Designing a minibinder for a Mut7-C RNase domain protein

The target was a Mut7-C RNase domain-containing protein from the archaeal group Nitrososphaerota, possibly just one domain of it. Its site combined an N-terminal strand with nearby helices, strands and loops. Every structure and binding effect here was predicted by computer, not measured.

Target sequence: MYIVSAGVEESRNCRFVVDAMLKNIVSWLRILGYDTIYWGGGDKEVLSIAEAEGRIILTMDRSLAAIATRRGLRVLLFQENDIPEILARIARELDLSLSFDPIYTRCPVCNHPLKLEHKSGREEWMCPRCSKKYWRGSHWRNISRTLEEARKRLQALRHDLQNFKYLR

Starting binder, 74 residues: NLLLEVVLIVLHEDKKIGETEFEAKPGEEVEAEVTLDKEYDEVDLIIAITYINAETGEVLDVVQIPIRLKNLNQ

Modelled complex:
């Protein structure tokens, strides 16, 4: 007989594959430091990629989620494409950080880890693969606001994690 | 009037270690028994539940829930 408690899956450098309906989440996960690819092809290819590369599937497709689950693959199924809500659910279910970490951020365009450099006393990120550069400009205010909203929703979700159940 | 087919799969480290299925109406409590591949003392698992319209076969929802089991035989 077992006692059941709410589990927290330990972070293991979670890696994601995102289907077409959630393409807009890709850059957010990369900025937060998570290896994330987008696949706009068919369901068979998403499943194959997830299995071969150990990626968690993010989808709004119920049939894909059911097939993935029957194969023992990890999948998160979303009903609405709401960025703060999606990020909060990912963070809660996978125990992931929603805090920006300047050392562990990824290129939002090509997924390669960014290199943090300091120039004239200011943080600058450079992608060694595609040579794009990034800094905290006016766009950063919008990013910060969205991440703050996601963190608020995450806190609300975690407040409900006190349930214990017994297995027989 | 809605009858659900519920498929419950237990995952450990991305491997299916137990499975059961049953029918239920929305909101109905069901006591389900799942036989695991072996006895565990303490383990982290994923409970993956698929809800299916029993009449049409349409997948209605999929939920994967992390849990921690601790054996009470100690």
């Amino acid at each position: 007989m077992y006692i059941v408690s709410a589990g927290v899956e330990e972070s293991r450098n979670c890696r994601f594959v995102v289907d077409a309906m959630l393409k807009n989440i890709v850059s957010w996960l990369r900025i937060l430091g998570y290896d994330t690819i987008y696949w706009g092809g068919g369901d068979k290819e998403v499943l194959s990629i997830a299995e071969a590369e150990g990626r968690i599937i993010l989808t709004m497709d119920r049939s894909l989620a059911a097939i993935a689950t029957r194969r023992g693959l990890r999948v998160l199924l979303f009903q609405e494409n709401d960025i703060p809500e999606i990020l909060a659910r990912i963070a809660r279910e996978l125990d992931l950080s929603l805090s920006f970490d300047p050392i562990y951020t990824r290129c939002p365009v090509c997924n390669h880890p960014l290199k943090l450099e300091h120039k004239s006393g200011r943080e600058e990120w450079m992608c060694p693969r595609c040579s794009k550069k990034y800094w905290r400009g006016s766009h950063w205010r919008n990013i910060s606001r969205t991440l703050e909203e996601a963190r608020k929703r995450l806190q609300a979700l975690r407040h409900d994690l006190q349930n214990f159940k017994y297995l027989r | 009037n809605l009858l659900l087919e519920v498929v419950l799969i237990v995952l450990h480290e991305d491997k299916k270690i137990g499975e059961t299925e049953f029918e239920a109406k929305p909101g109905e409590e069901v006591e389900a028994e799942v036989t695991l591949d072996k006895e565990y003392d303490e383990v982290d698992l994923i409970i993956a539940i698929t809800y299916i319209n029993a009449e049409t076969g349409e997948v209605l929802d999929v939920v994967q829930i992390p849990i921690r089991l601790k054996n009470l035989n100690q």

The binder's fourth strand paired with the target's backbone at I3, S5 and G7, while its first and third strands met the region from T69 to R74. A script chose the mutations, all in the binder. Each candidate was built on and compared with the best design so far, the reference.

Computed for V62I with P66K: much weaker binding. In the fourth strand, V62 had rested against target A65, A66 and L77, and P66 against target G7. The candidate had no reliable placement, so its contacts could not explain the loss.

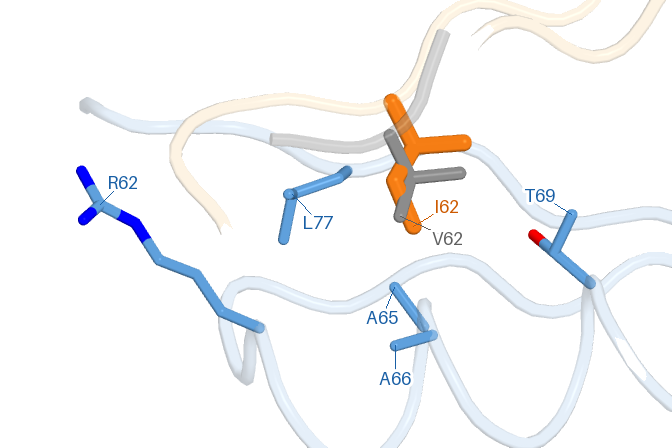
V62I near target A65, A66 and L77, with the old side chain gray, the new orange and target residues blue. These views use one predicted model apiece and draw its polar contacts as dashes; only those that persist from model to model count as bonds in the text.

V6I, Q64F and I67V seemed to diminish predicted affinity sharply, leaving the binding mode uncertain. Phenylalanine could not make Q64's side-chain hydrogen bonds around target T69 and R74, but the three effects were inseparable.

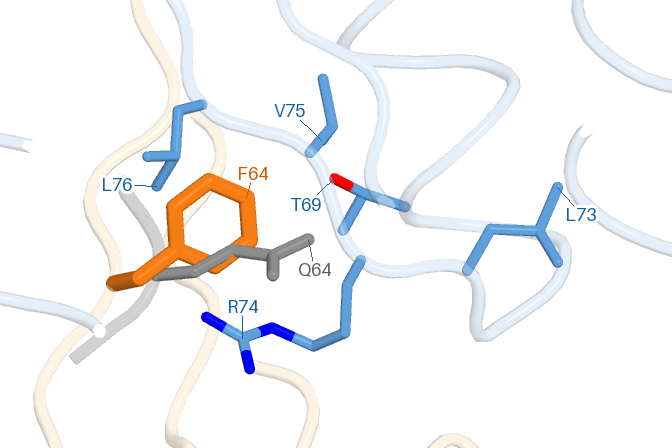
Q64F laid onto the earlier pose, near target T69, R74 and V75.

With T50M, V62I and P66K introduced, predicted affinity rose, giving a new reference. In the third strand, T50 had only grazed target A66 and T69; methionine lay against both and reached R70. K66 kept the backbone bond to target G7 and added a salt bridge to E10. Only T50M distinguished this from the first candidate, so its longer, nonpolar side chain apparently made the difference.

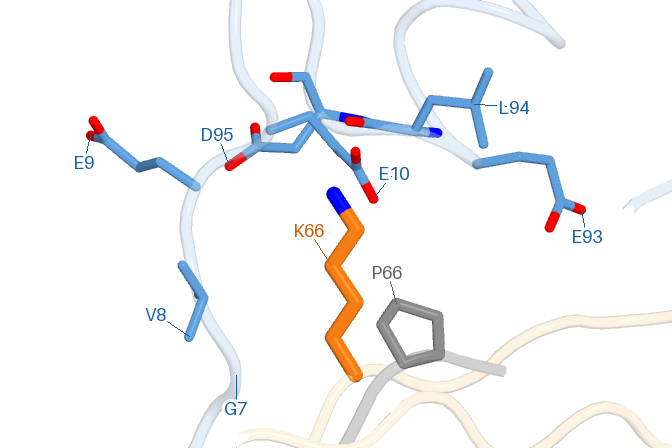
P66K near target G7, E10 and L94.

So here's the deal with D44S: it was predicted to bind about the same, and was not kept. Shortening this third-strand residue lost a contact with target V8, which apparently mattered little.

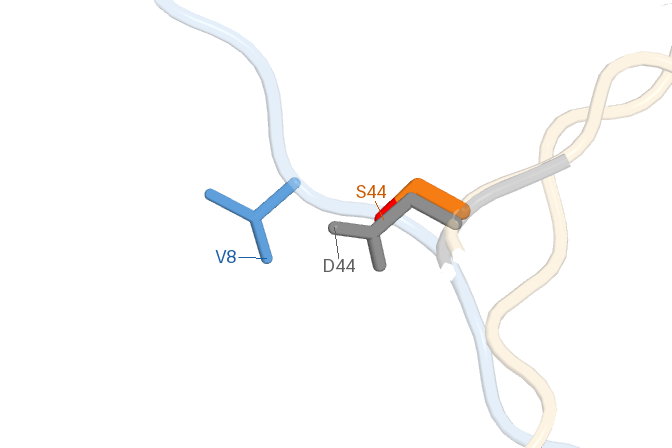
D44S beside target V8.

Computed for V63M with K70M: weaker binding. Binder position 63 still only brushed target E93, and position 70 kept its backbone bond to I3. The contacts offered no explanation.

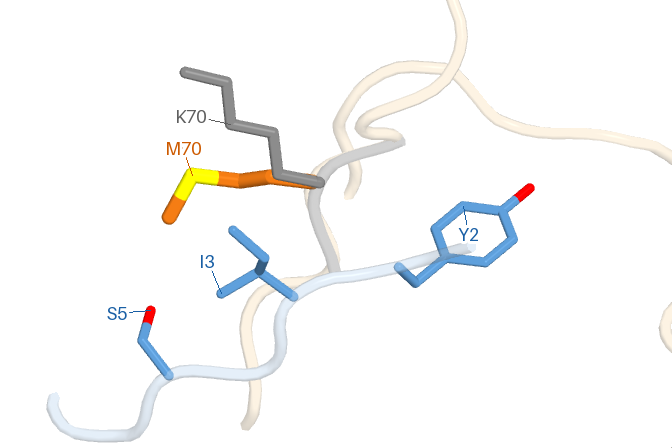
K70M near target Y2, I3 and S5.

D14G with A48S seemed to enhance predicted affinity, and both were carried forward. Glycine removed a loop aspartate that had skimmed target R74, while S48 came lightly against T69. Binder I62 and Q64 gained contact with target V75 and R74, respectively, suggesting a subtle resettling that neither mutation could claim alone.

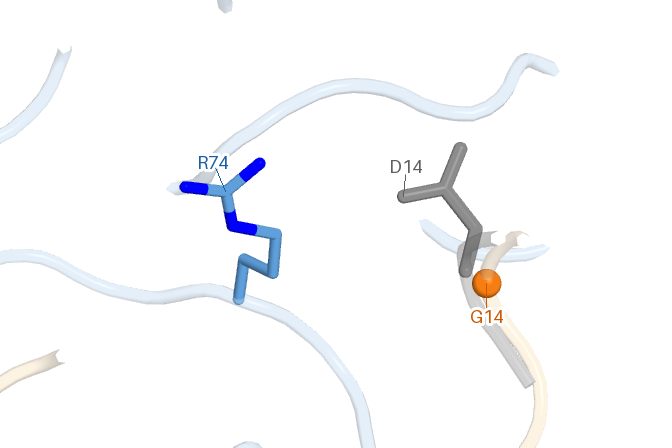
D14G near target R74.

With M50T, R68S and K70V introduced, predicted affinity fell steeply, and no dependable pose emerged. The candidate gave up methionine's reach across the target helix and altered two residues paired with target S5 and I3. Either could have hurt.

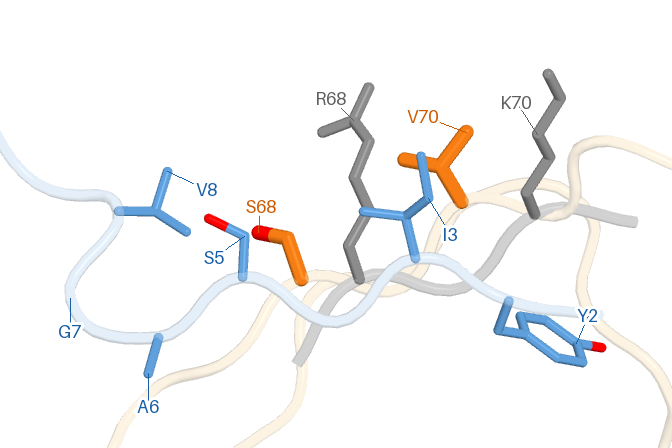
R68S and K70V along target I3 and S5.

The I46V and I67T variant was predicted to bind worse. The smaller side chains still met target R74 and V4, respectively, but binder Q64 lost its hold on R74 and K66 its backbone bond to G7. Less hydrophobic bulk may have loosened the fit.

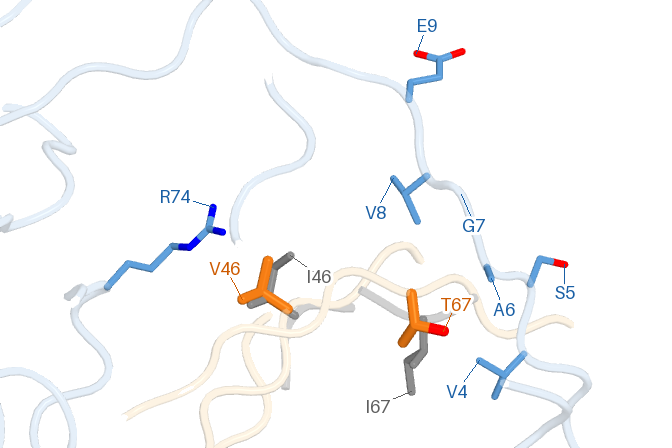
I67T and I46V near target V4 and R74.

Computed for I46Q, M50S and L72M: far weaker binding, with no trustworthy arrangement. Polar residues replaced the hydrophobic ones facing target R74 and the A66 helix, a plausible cost, though the change beside target M1 and I3 could also have contributed.

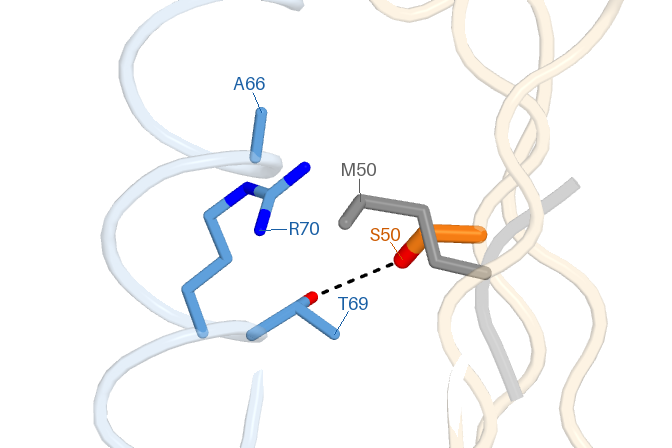
M50S near target A66, T69 and R70.

E5Y, D61Y and K70F seemed to lower predicted affinity. The neutral tyrosines gave up salt bridges, from binder E5 to target R70 and from binder D61 to target R89. F70's added contact with target I3 apparently could not compensate.

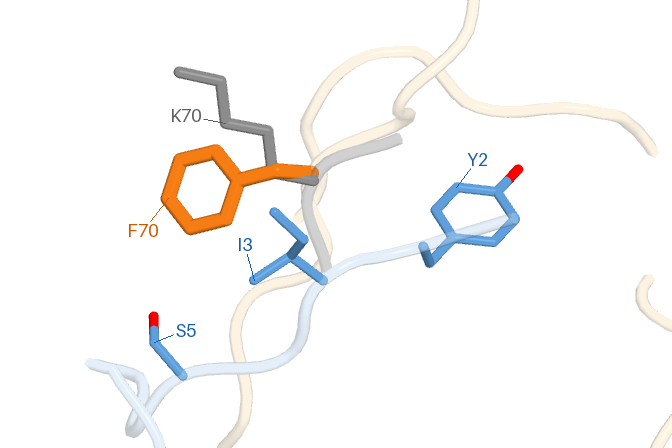
K70F near target Y2, I3 and S5.

With L11W introduced, predicted affinity plunged and the placement became uncertain. This first-strand leucine had sat against target G72, where the backbone lay exposed, and tryptophan was probably too bulky for so close an approach.

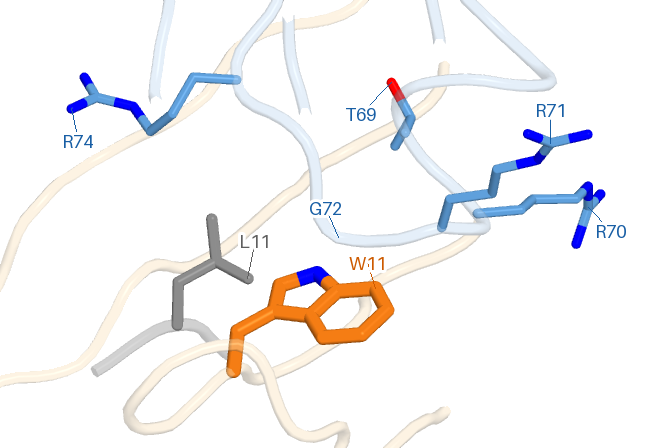
L11W near target G72 and R74.

As for Q64F alone, it was predicted to bind better and became the reference. Glutamine had hydrogen-bonded to target R74 and V75. The ring instead nestled among R74, V75, L76 and L94, and its backbone bonded to E93, suggesting that covering this largely hydrophobic patch was worth more. The mutation's earlier setback had come with different companions and a different reference.

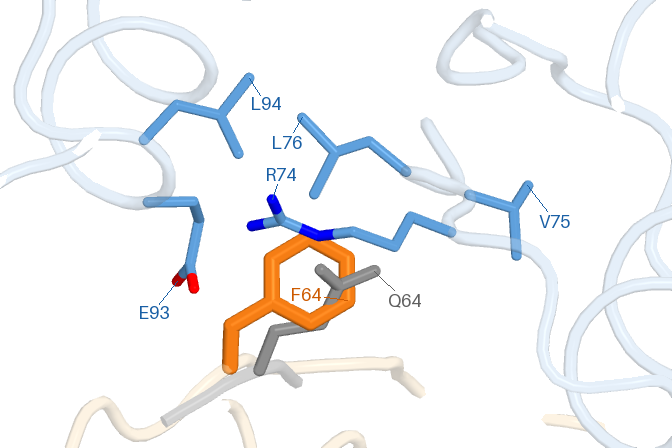
Q64F among target R74, V75, L76 and L94.

Computed for E5D, I9T and F64Q: much weaker binding, without a credible pose. Besides removing the ring, the candidate shortened the acid facing target R70 and put a polar residue against T69, so the blame could not be assigned.

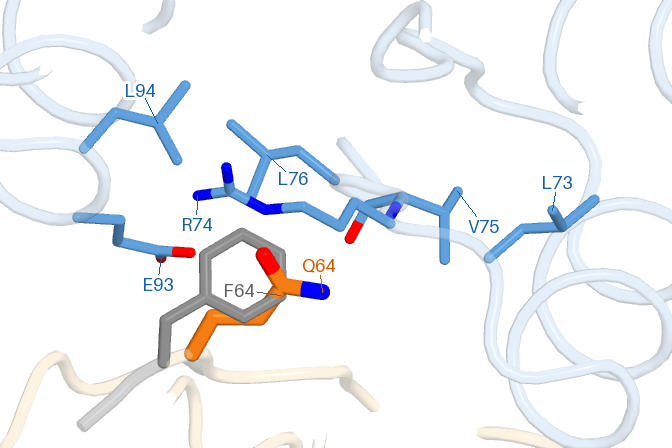
F64Q near target R74, V75, L76 and L94.

M50Q seemed to diminish predicted affinity severely, leaving no well-defined complex. Glutamine is nearly as long as methionine, so the contact with target A66 and T69 probably needed nonpolar character as well as reach.

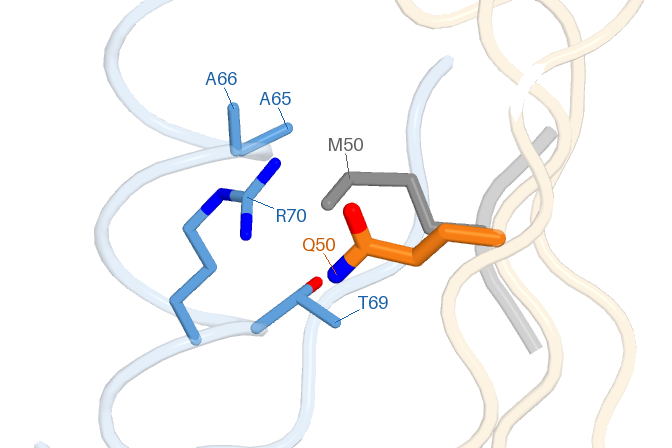
M50Q laid onto the earlier pose, near target A66 and T69.

With V59I and I67V introduced, predicted affinity fell. Loop residue I59 still touched target A66 and L77 but lost valine's backbone bond to R62. V67 stayed against target V4, while binder K66 shifted from target E10 toward E9. Either end of the strand may have been disturbed.

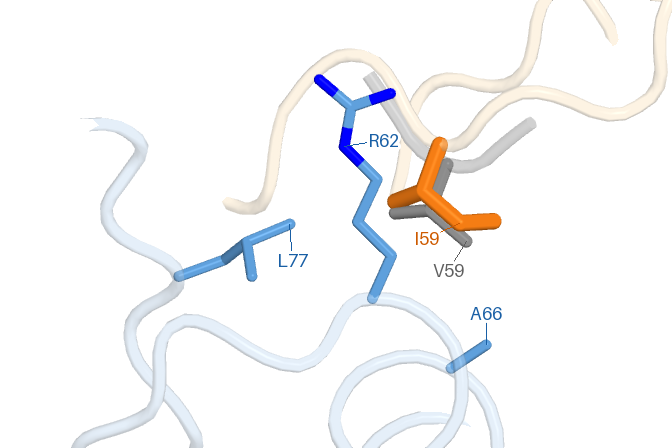
V59I near target R62, A66 and L77.

Here's the deal with L11R, V30P and I67L: the variant was predicted to bind far worse. R11 bonded to the backbone of target G72 but brought its positive charge close to R74, so repulsion was a likely contributor. L67 still met target V4, and P30 lost only a faint contact with R168.

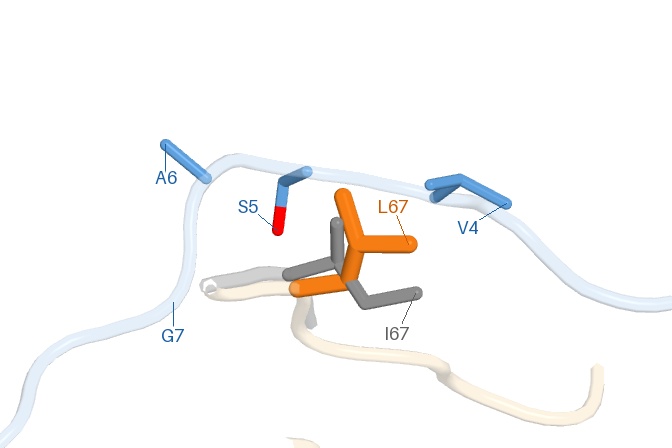
I67L near target V4, S5 and A6.

Computed for L11Y, I62Y and V63K: far weaker binding, with no convincing placement. Large rings replaced aliphatic side chains facing target G72 and A65, and lysine replaced the valine against E93. Crowding was plausible but unproven.

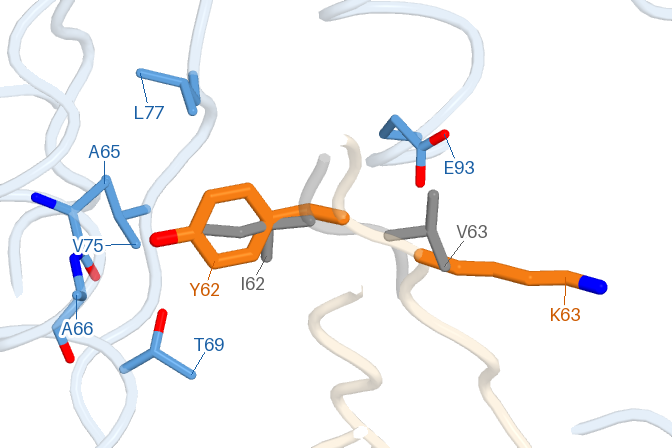
I62Y and V63K laid onto the earlier pose, near target A65 and E93.

The best design overall therefore carried D14G, A48S, T50M, V62I, Q64F and P66K. It had a confidently modelled interface and was predicted to bind far better than the start.

Final binder: NLLLEVVLIVLHEGKKIGETEFEAKPGEEVEAEVTLDKEYDEVDLIISIMYINAETGEVLDIVFIKIRLKNLNQ

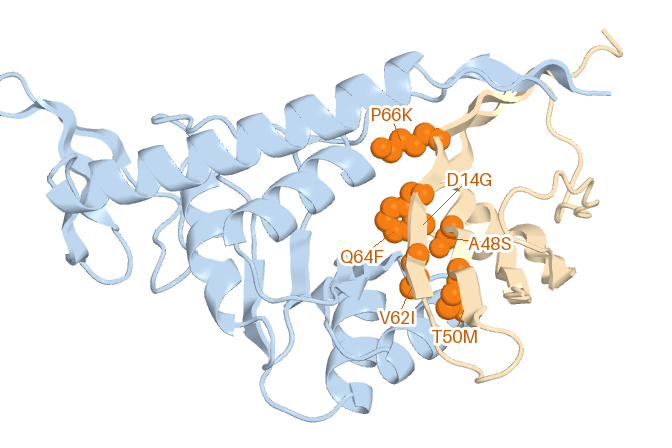
The final complex, with the target pale blue, the binder pale orange and the changed side chains as orange spheres.

For this target, the predictions favored backbone pairing from binder positions 66, 68, 70 and 72 to target G7, S5, I3 and M1, supported by hydrophobic side chains. The clearest preferences were methionine at binder position 50, against target A66 and T69, phenylalanine at 64, beside target L76 and L94, and leucine at 11, against target G72. On evidence from combined mutations only, they also favored keeping binder I46, V59 and I67, and the acids E5 and D61 opposite target R70 and R89.

The things to avoid were polar side chains at binder position 50, large rings or positive charge at 11, and probably trimming the isoleucines at 46 and 67. Because a mutation's fate could depend on its companions, a loss in combination was not enough to rule it out.